Biochemist: The target is a blue (type 1) copper domain-containing protein from Nitrososphaerota.

Target sequence: MVVVSEPTTIVEPEPEAEPEPEAEPEPEAEPEPEAEPEPEAETSPMTLTISIPKGVGVPGCEETNECYSPYEISVAVGTTVTWINDDIAAHTVTSGNFPEHDGLFDSSIFMSGETFEITFSDARTFDYYCFVHPWMAGTVNVE

Starting minibinder: QIQTYEFNFKGYSFLFEYDPNKKYNEVTIFKKGELKSYMYFPSDTSDPKKVEKFIKENFDKYIAR

Co-folded model of the target and the binder:
Amino acid sequence: MVVVSEPTTIVEPEPEAEPEPEAEPEPEAEPEPEAEPEPEAETSPMTLTISIPKGVGVPGCEETNECYSPYEISVAVGTTVTWINDDIAAHTVTSGNFPEHDGLFDSSIFMSGETFEITFSDARTFDYYCFVHPWMAGTVNVE
Amino acid sequence: QIQTYEFNFKGYSFLFEYDPNKKYNEVTIFKKGELKSYMYFPSDTSDPKKVEKFIKENFDKYIAR
């Protein structure tokens, strides 16, 4: 009964628009070569996973920013981010900066092997922490 | 210099252990006499009365599970 990644309604400013797409379409003539190269990670709107690694229920991981891994990510609006608790201890993903929950999201306690996910709809930075382990912190930049 | 502070709330017992040489102080949480879990607080911003107040204010949301 993992809940609700209810999107927080963060007011989006009205874009200053008159985007008459001015085109001088650059004839980009060359069709992209048929690639079997390593995937270009440029296509961003995907799911991303943040691990809560084993062993972070004790202090220490914050010295190397490894309590949530990756510690800081940047994603496009519309990306779904999933936290998986790979630790044995229970944890939370609570928005804000310990001890202040800013009310934007909160996984509550989730146990080893469980997940919590959010689809981010607003471009801004979100700091978060674990309610029971104050050394654990991370950041999602939404652009 | 380790000091302890205990209190009870809504059927739970809490043991706060303050050690100024540690960066984080531990609260041990018991439910009906059995060890349930731990919480931690930064030692530089916490004292027993603030910790007790914080736990009671957040009990229903984060502790009473």

Structural biologist: All structures and binding outcomes here are computed predictions, not measurements.

Biochemist: What happens with the binder swaps N58->F and R65->V?

Structural biologist: By the model, this mutant is far less likely to bind. N58, on the binder's helix, rests against target F131, and loop residue R65 against target I109. The mutant has no reliable predicted placement, and neither swap can be blamed alone.

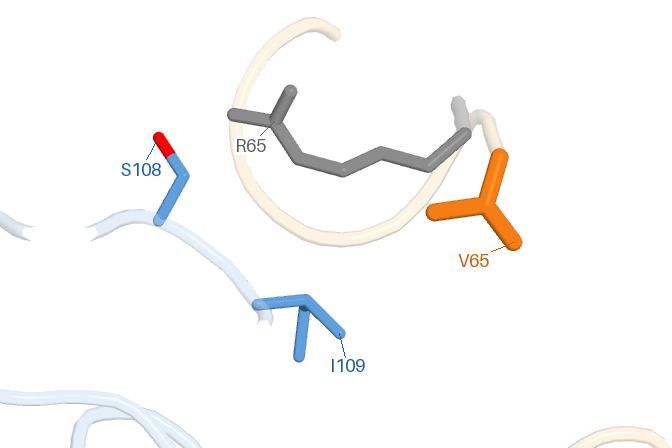
R65->V near target S108 and I109, with the old side chain gray, the new one orange and target residues blue. Each close-up shows one of several predicted models, with close polar atoms joined by dashes; a bond that most other predictions lack is treated as absent in the text.

Biochemist: And Y24->L?

Structural biologist: Binding becomes much less likely in the model. Y24, on the third strand, lies against target P59, P134 and W135. Leucine yields no trustworthy complex, perhaps because prolines and tryptophan pair better with a flat aromatic ring.

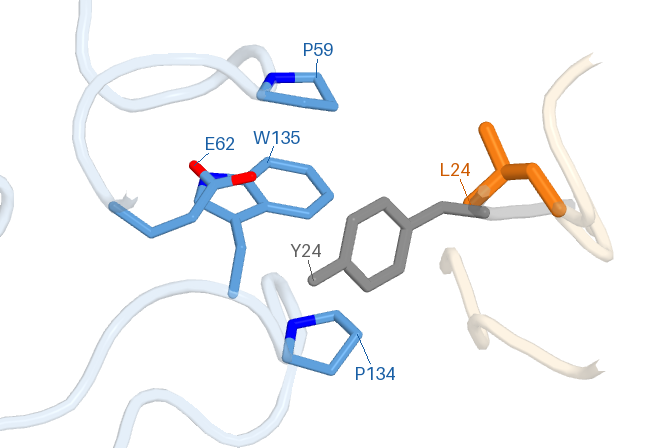
Y24->L, overlaid on the earlier pose, near target P59, P134 and W135.

Biochemist: What about P42->L?

Structural biologist: The model rates it far less likely to bind. P42, on the fourth strand, nestles against target F98 and P134. Leucine may be too bulky or alter the backbone, though there is no dependable structure to check.

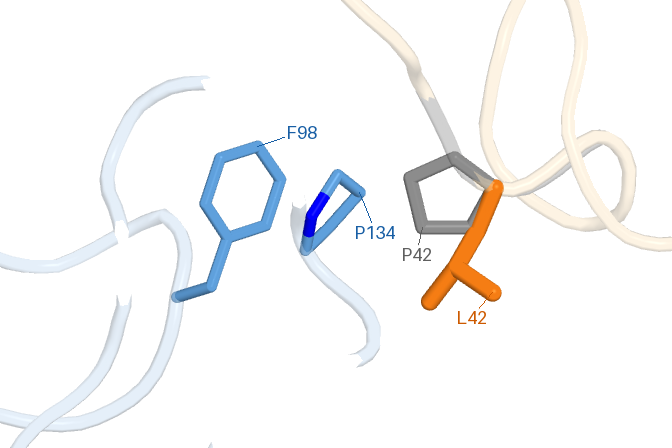
P42->L, overlaid on the earlier pose, beside target F98 and P134.

Biochemist: How does F41->I with K61->R fare?

Structural biologist: It is more likely to bind, by the model, and becomes the working design. On the fourth strand, F41 only grazes target P134, and isoleucine makes no lasting contact. On the helix, arginine keeps lysine's hydrogen bond to target H101 and adds packing there, but gives up the packing and salt bridge with target D106. Its flat charged end may suit the histidine ring, although either swap could be responsible.

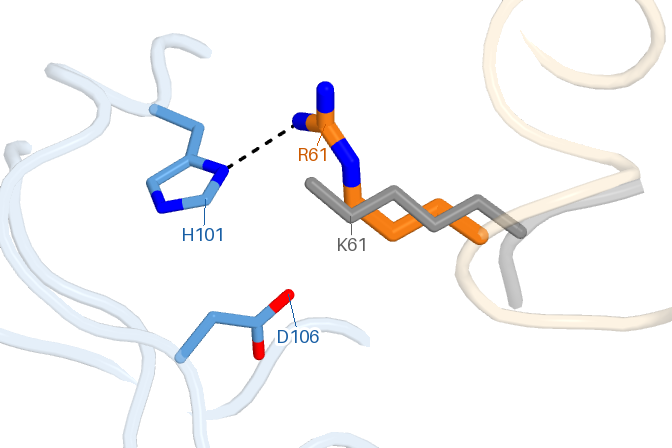
K61->R beside target H101 and D106.

Biochemist: What of K23->R, Y24->W and N58->W together?

Structural biologist: That mutant is predicted to be far less likely to bind. Loop residue K23 has no stable partner in the working design, whereas Y24 meets the target's proline and tryptophan patch and N58 meets target F131. Tryptophans might crowd those sites, but no convincing complex emerges to show it.

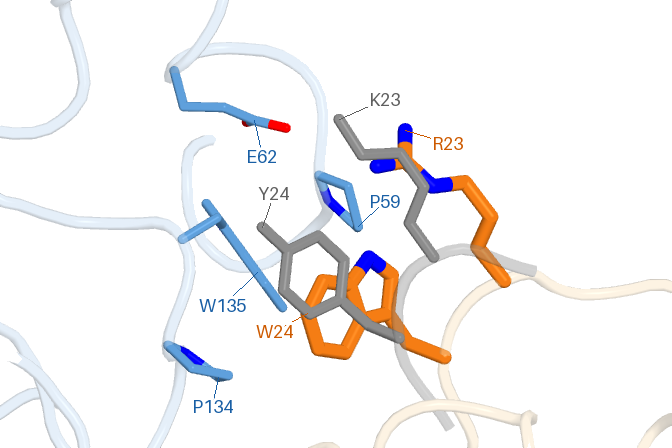
Y24->W and K23->R near target P59, E62, P134 and W135.

Biochemist: And P42->F with N58->L?

Structural biologist: The modelled chance of binding falls sharply. P42's fit against target F98 and P134 and N58's against target F131 give way to an uncertain placement. As with leucine, position 42 may lack room, though the second swap clouds that reading.

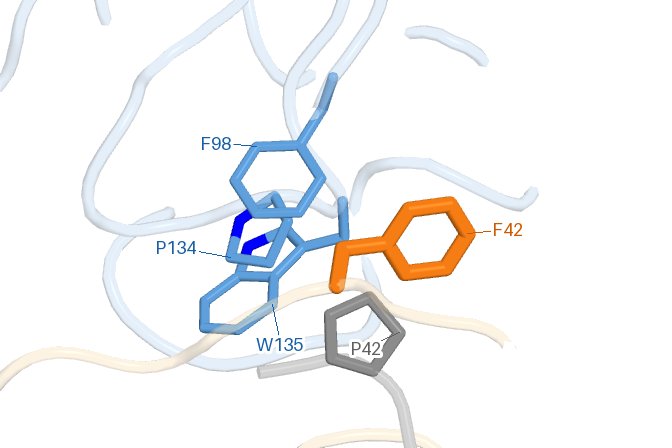
P42->F, overlaid on the earlier pose, near target F98, P134 and W135.

Biochemist: What do I2->K, P20->S and Y62->K do?

Structural biologist: They make binding far less likely, by the model, with no settled pose. Loop residues I2 and P20 have no regular target contact. Helix residue Y62 hydrogen-bonds to target H101 and D106 and lies against D106 and F131, so losing its ring and hydroxyl is the likeliest cause.

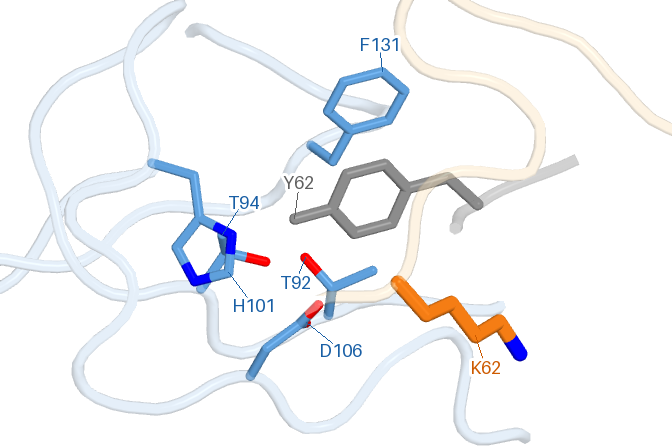
Y62->K, overlaid on the earlier pose, near target H101, D106 and F131.

Biochemist: How about S37->L?

Structural biologist: This mutant is far more likely to bind, by the model, and is the new working design. Serine, on the fourth strand, makes no persistent contact, while leucine reaches target I109. The longer, nonpolar side chain probably helps bury that hydrophobic residue.

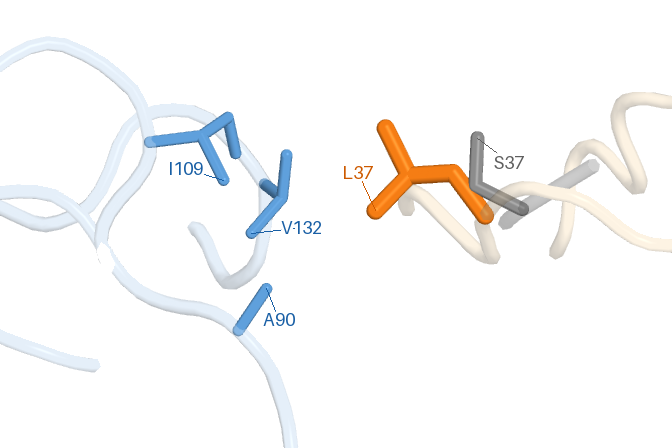
S37->L near target A90, I109 and V132.

Biochemist: What happens with Y24->R, Y40->D and N58->D?

Structural biologist: Predicted binding is much less likely. Y40, on the fourth strand, forms a backbone-to-backbone hydrogen bond with target V132 and leans on target H133, P134 and W135. Y24 shares that patch, and N58 touches target F131. The mutant cannot be placed reliably, plausibly because burying charges against these largely nonpolar surfaces is costly.

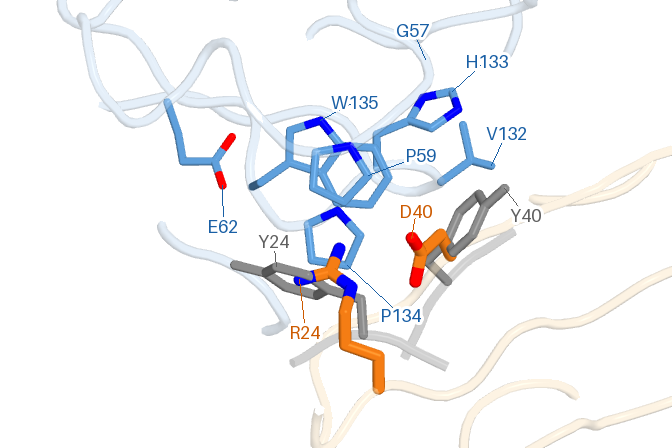
Y40->D and Y24->R, overlaid on the earlier pose, near target P59, V132, H133, P134 and W135.

Biochemist: And Y62->H alone?

Structural biologist: It is less likely to bind, by the model. Histidine keeps the hydrogen bond to target D106 and the packing with D106 and F131, but loses the contacts tyrosine now makes with target T92 and S108. Binder R61 gains contacts with target H101, D106 and S108, apparently too little to offset the smaller ring.

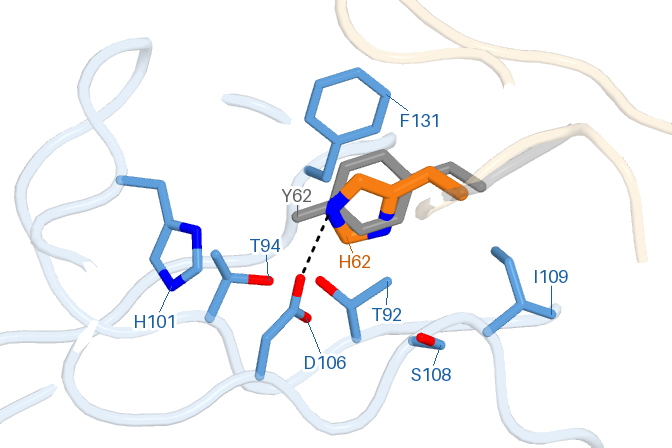
Y62->H among target T92, H101, D106, S108 and F131.

Biochemist: What does E26->R do?

Structural biologist: The model finds binding about as likely as before, so the working design stands. Neither side chain at this third-strand position steadily engages the target, which may explain why reversing the charge is tolerated.

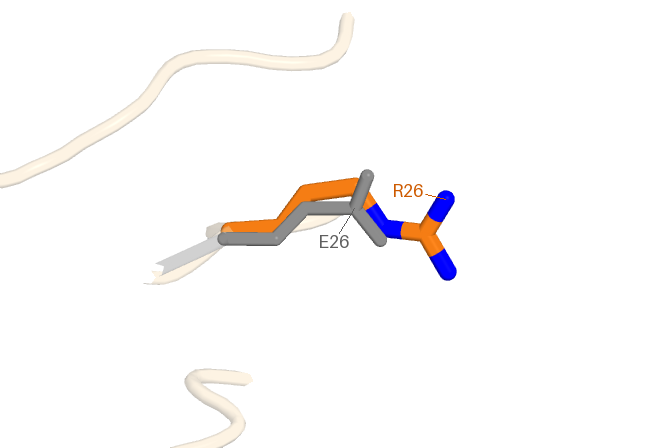
E26->R, with no target residue close enough to draw.

Biochemist: And Y18->F with K36->Y?

Structural biologist: Together they make binding less likely in the model. Position 18, on the second strand, has no consistent contact either way. Nor does K36, on the fourth, while tyrosine there just brushes target I109 and M111. Elsewhere, binder Y62 trades target T92 for T94 and H101, and target D106 loses both Y62's hydrogen bond and binder R61's salt bridge. Those indirect losses may explain the drop.

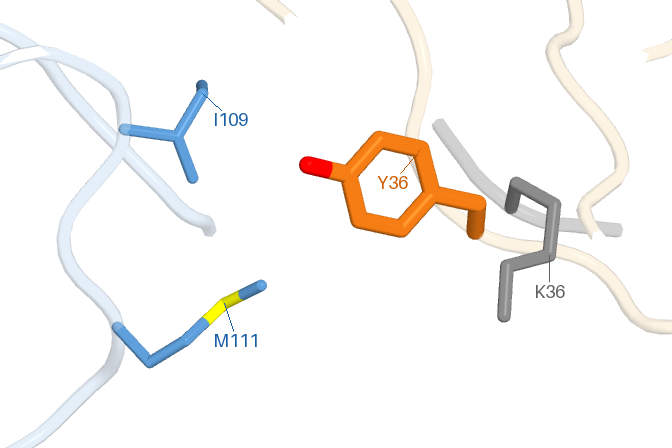
K36->Y near target I109 and M111.

Biochemist: What about I41->V?

Structural biologist: The predicted likelihood of binding is essentially unchanged, and isoleucine stays. It has no firm target contact and valine merely skims target P134, so this side chain seems peripheral.

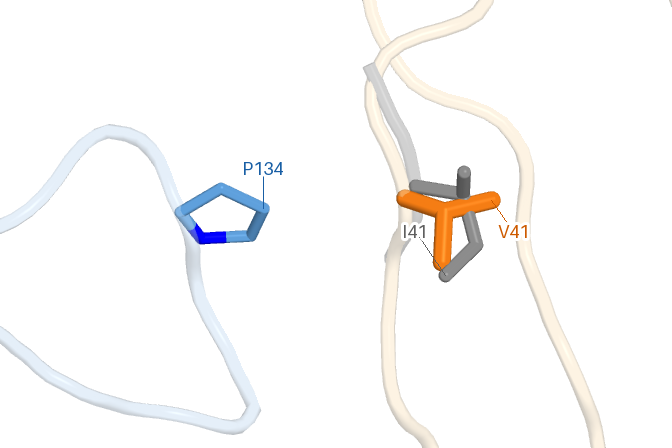
I41->V beside target P134.

Biochemist: How do K31->Y, N58->L and R61->K fare?

Structural biologist: By the model, the mutant is far less likely to bind. Position 31, on the third strand, stays uninvolved, and leucine touches target F131 as asparagine does. Lysine replaces R61's current salt bridge to target D106 with a hydrogen bond to target H101. Binder Y62 also loses target T92, and binder R65 loses target I109. These losses may add up, but no single swap is isolated.

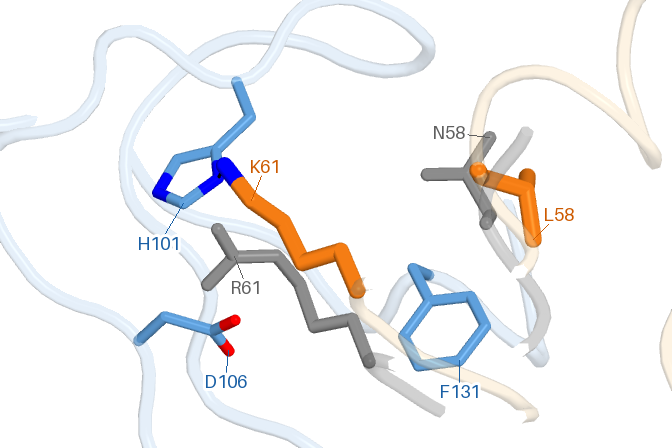
R61->K and N58->L near target H101, D106 and F131.

Biochemist: What of K22->E, E26->R and T45->Q?

Structural biologist: Binding is more likely, by the model, and all three enter the working design. Loop position 22 and strand position 26 have no steady partner before or after. Loop residue T45 has none either, while glutamine lightly touches target F98 and P99. The contacts don't clearly explain the gain.

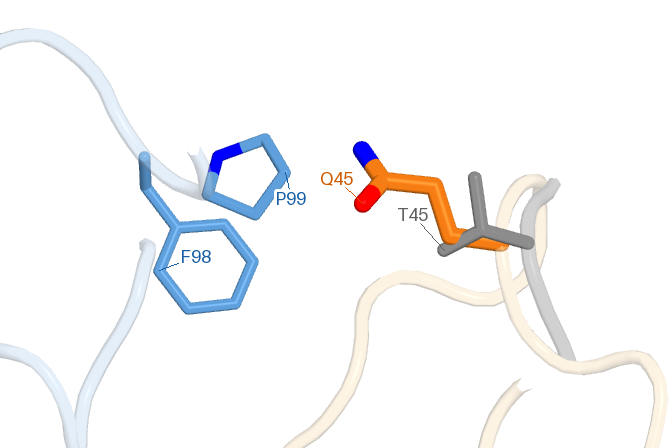
T45->Q near target F98 and P99.

Biochemist: And Y24->M?

Structural biologist: The model makes this mutant much less likely to bind. Tyrosine's packing against target P59, P134 and W135 gives way to an unreliable complex. As with leucine, being hydrophobic appears insufficient here.

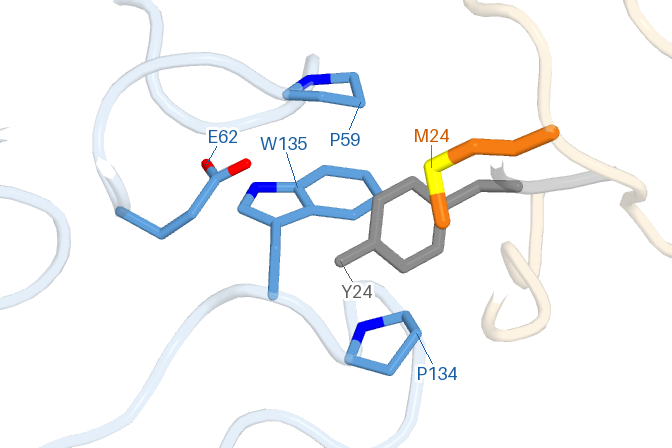
Y24->M near target P59, P134 and W135.

Biochemist: Which design comes out best overall?

Structural biologist: The one carrying K22->E, E26->R, S37->L, F41->I, T45->Q and K61->R. It has a confidently predicted interface and, by the model, is far more likely to bind than the start.

Its sequence: QIQTYEFNFKGYSFLFEYDPNEKYNRVTIFKKGELKLYMYIPSDQSDPKKVEKFIKENFDRYIAR

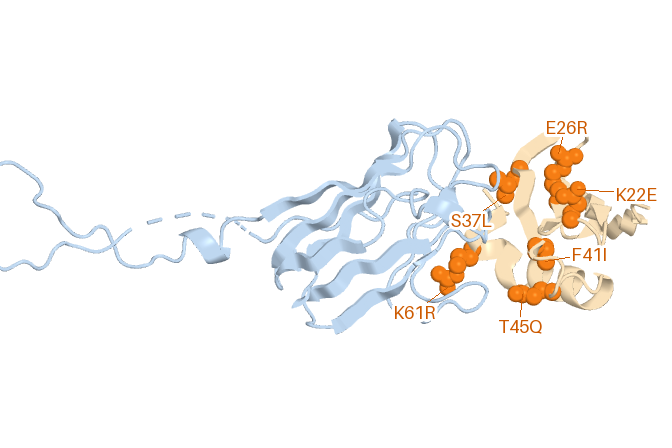
The final complex, with the target pale blue, the binder pale orange and side chains that differ from the start as orange spheres.

Biochemist: So what does this target want from a binder?

Structural biologist: The predictions favor broad nonpolar coverage from the binder's strands. That means tyrosines at 24 and 40 against target P134 and W135, a backbone hydrogen bond from 40 to target V132, compact proline at 42 beside target F98, and leucine at 37 on target I109. Binder M39 and F54 cover target F131, though no swap tests them.

On the helix, they favor tyrosine at 62 and probably arginine at 61, both engaging target D106. Binder N58 on target F131 and binder R65 on target I109 seem worth keeping, although they change only alongside other swaps.

The predictions argue against leucine or methionine at 24, bulkier side chains at 42, histidine at 62 and, less certainly, new charges facing the target's proline and aromatic patches.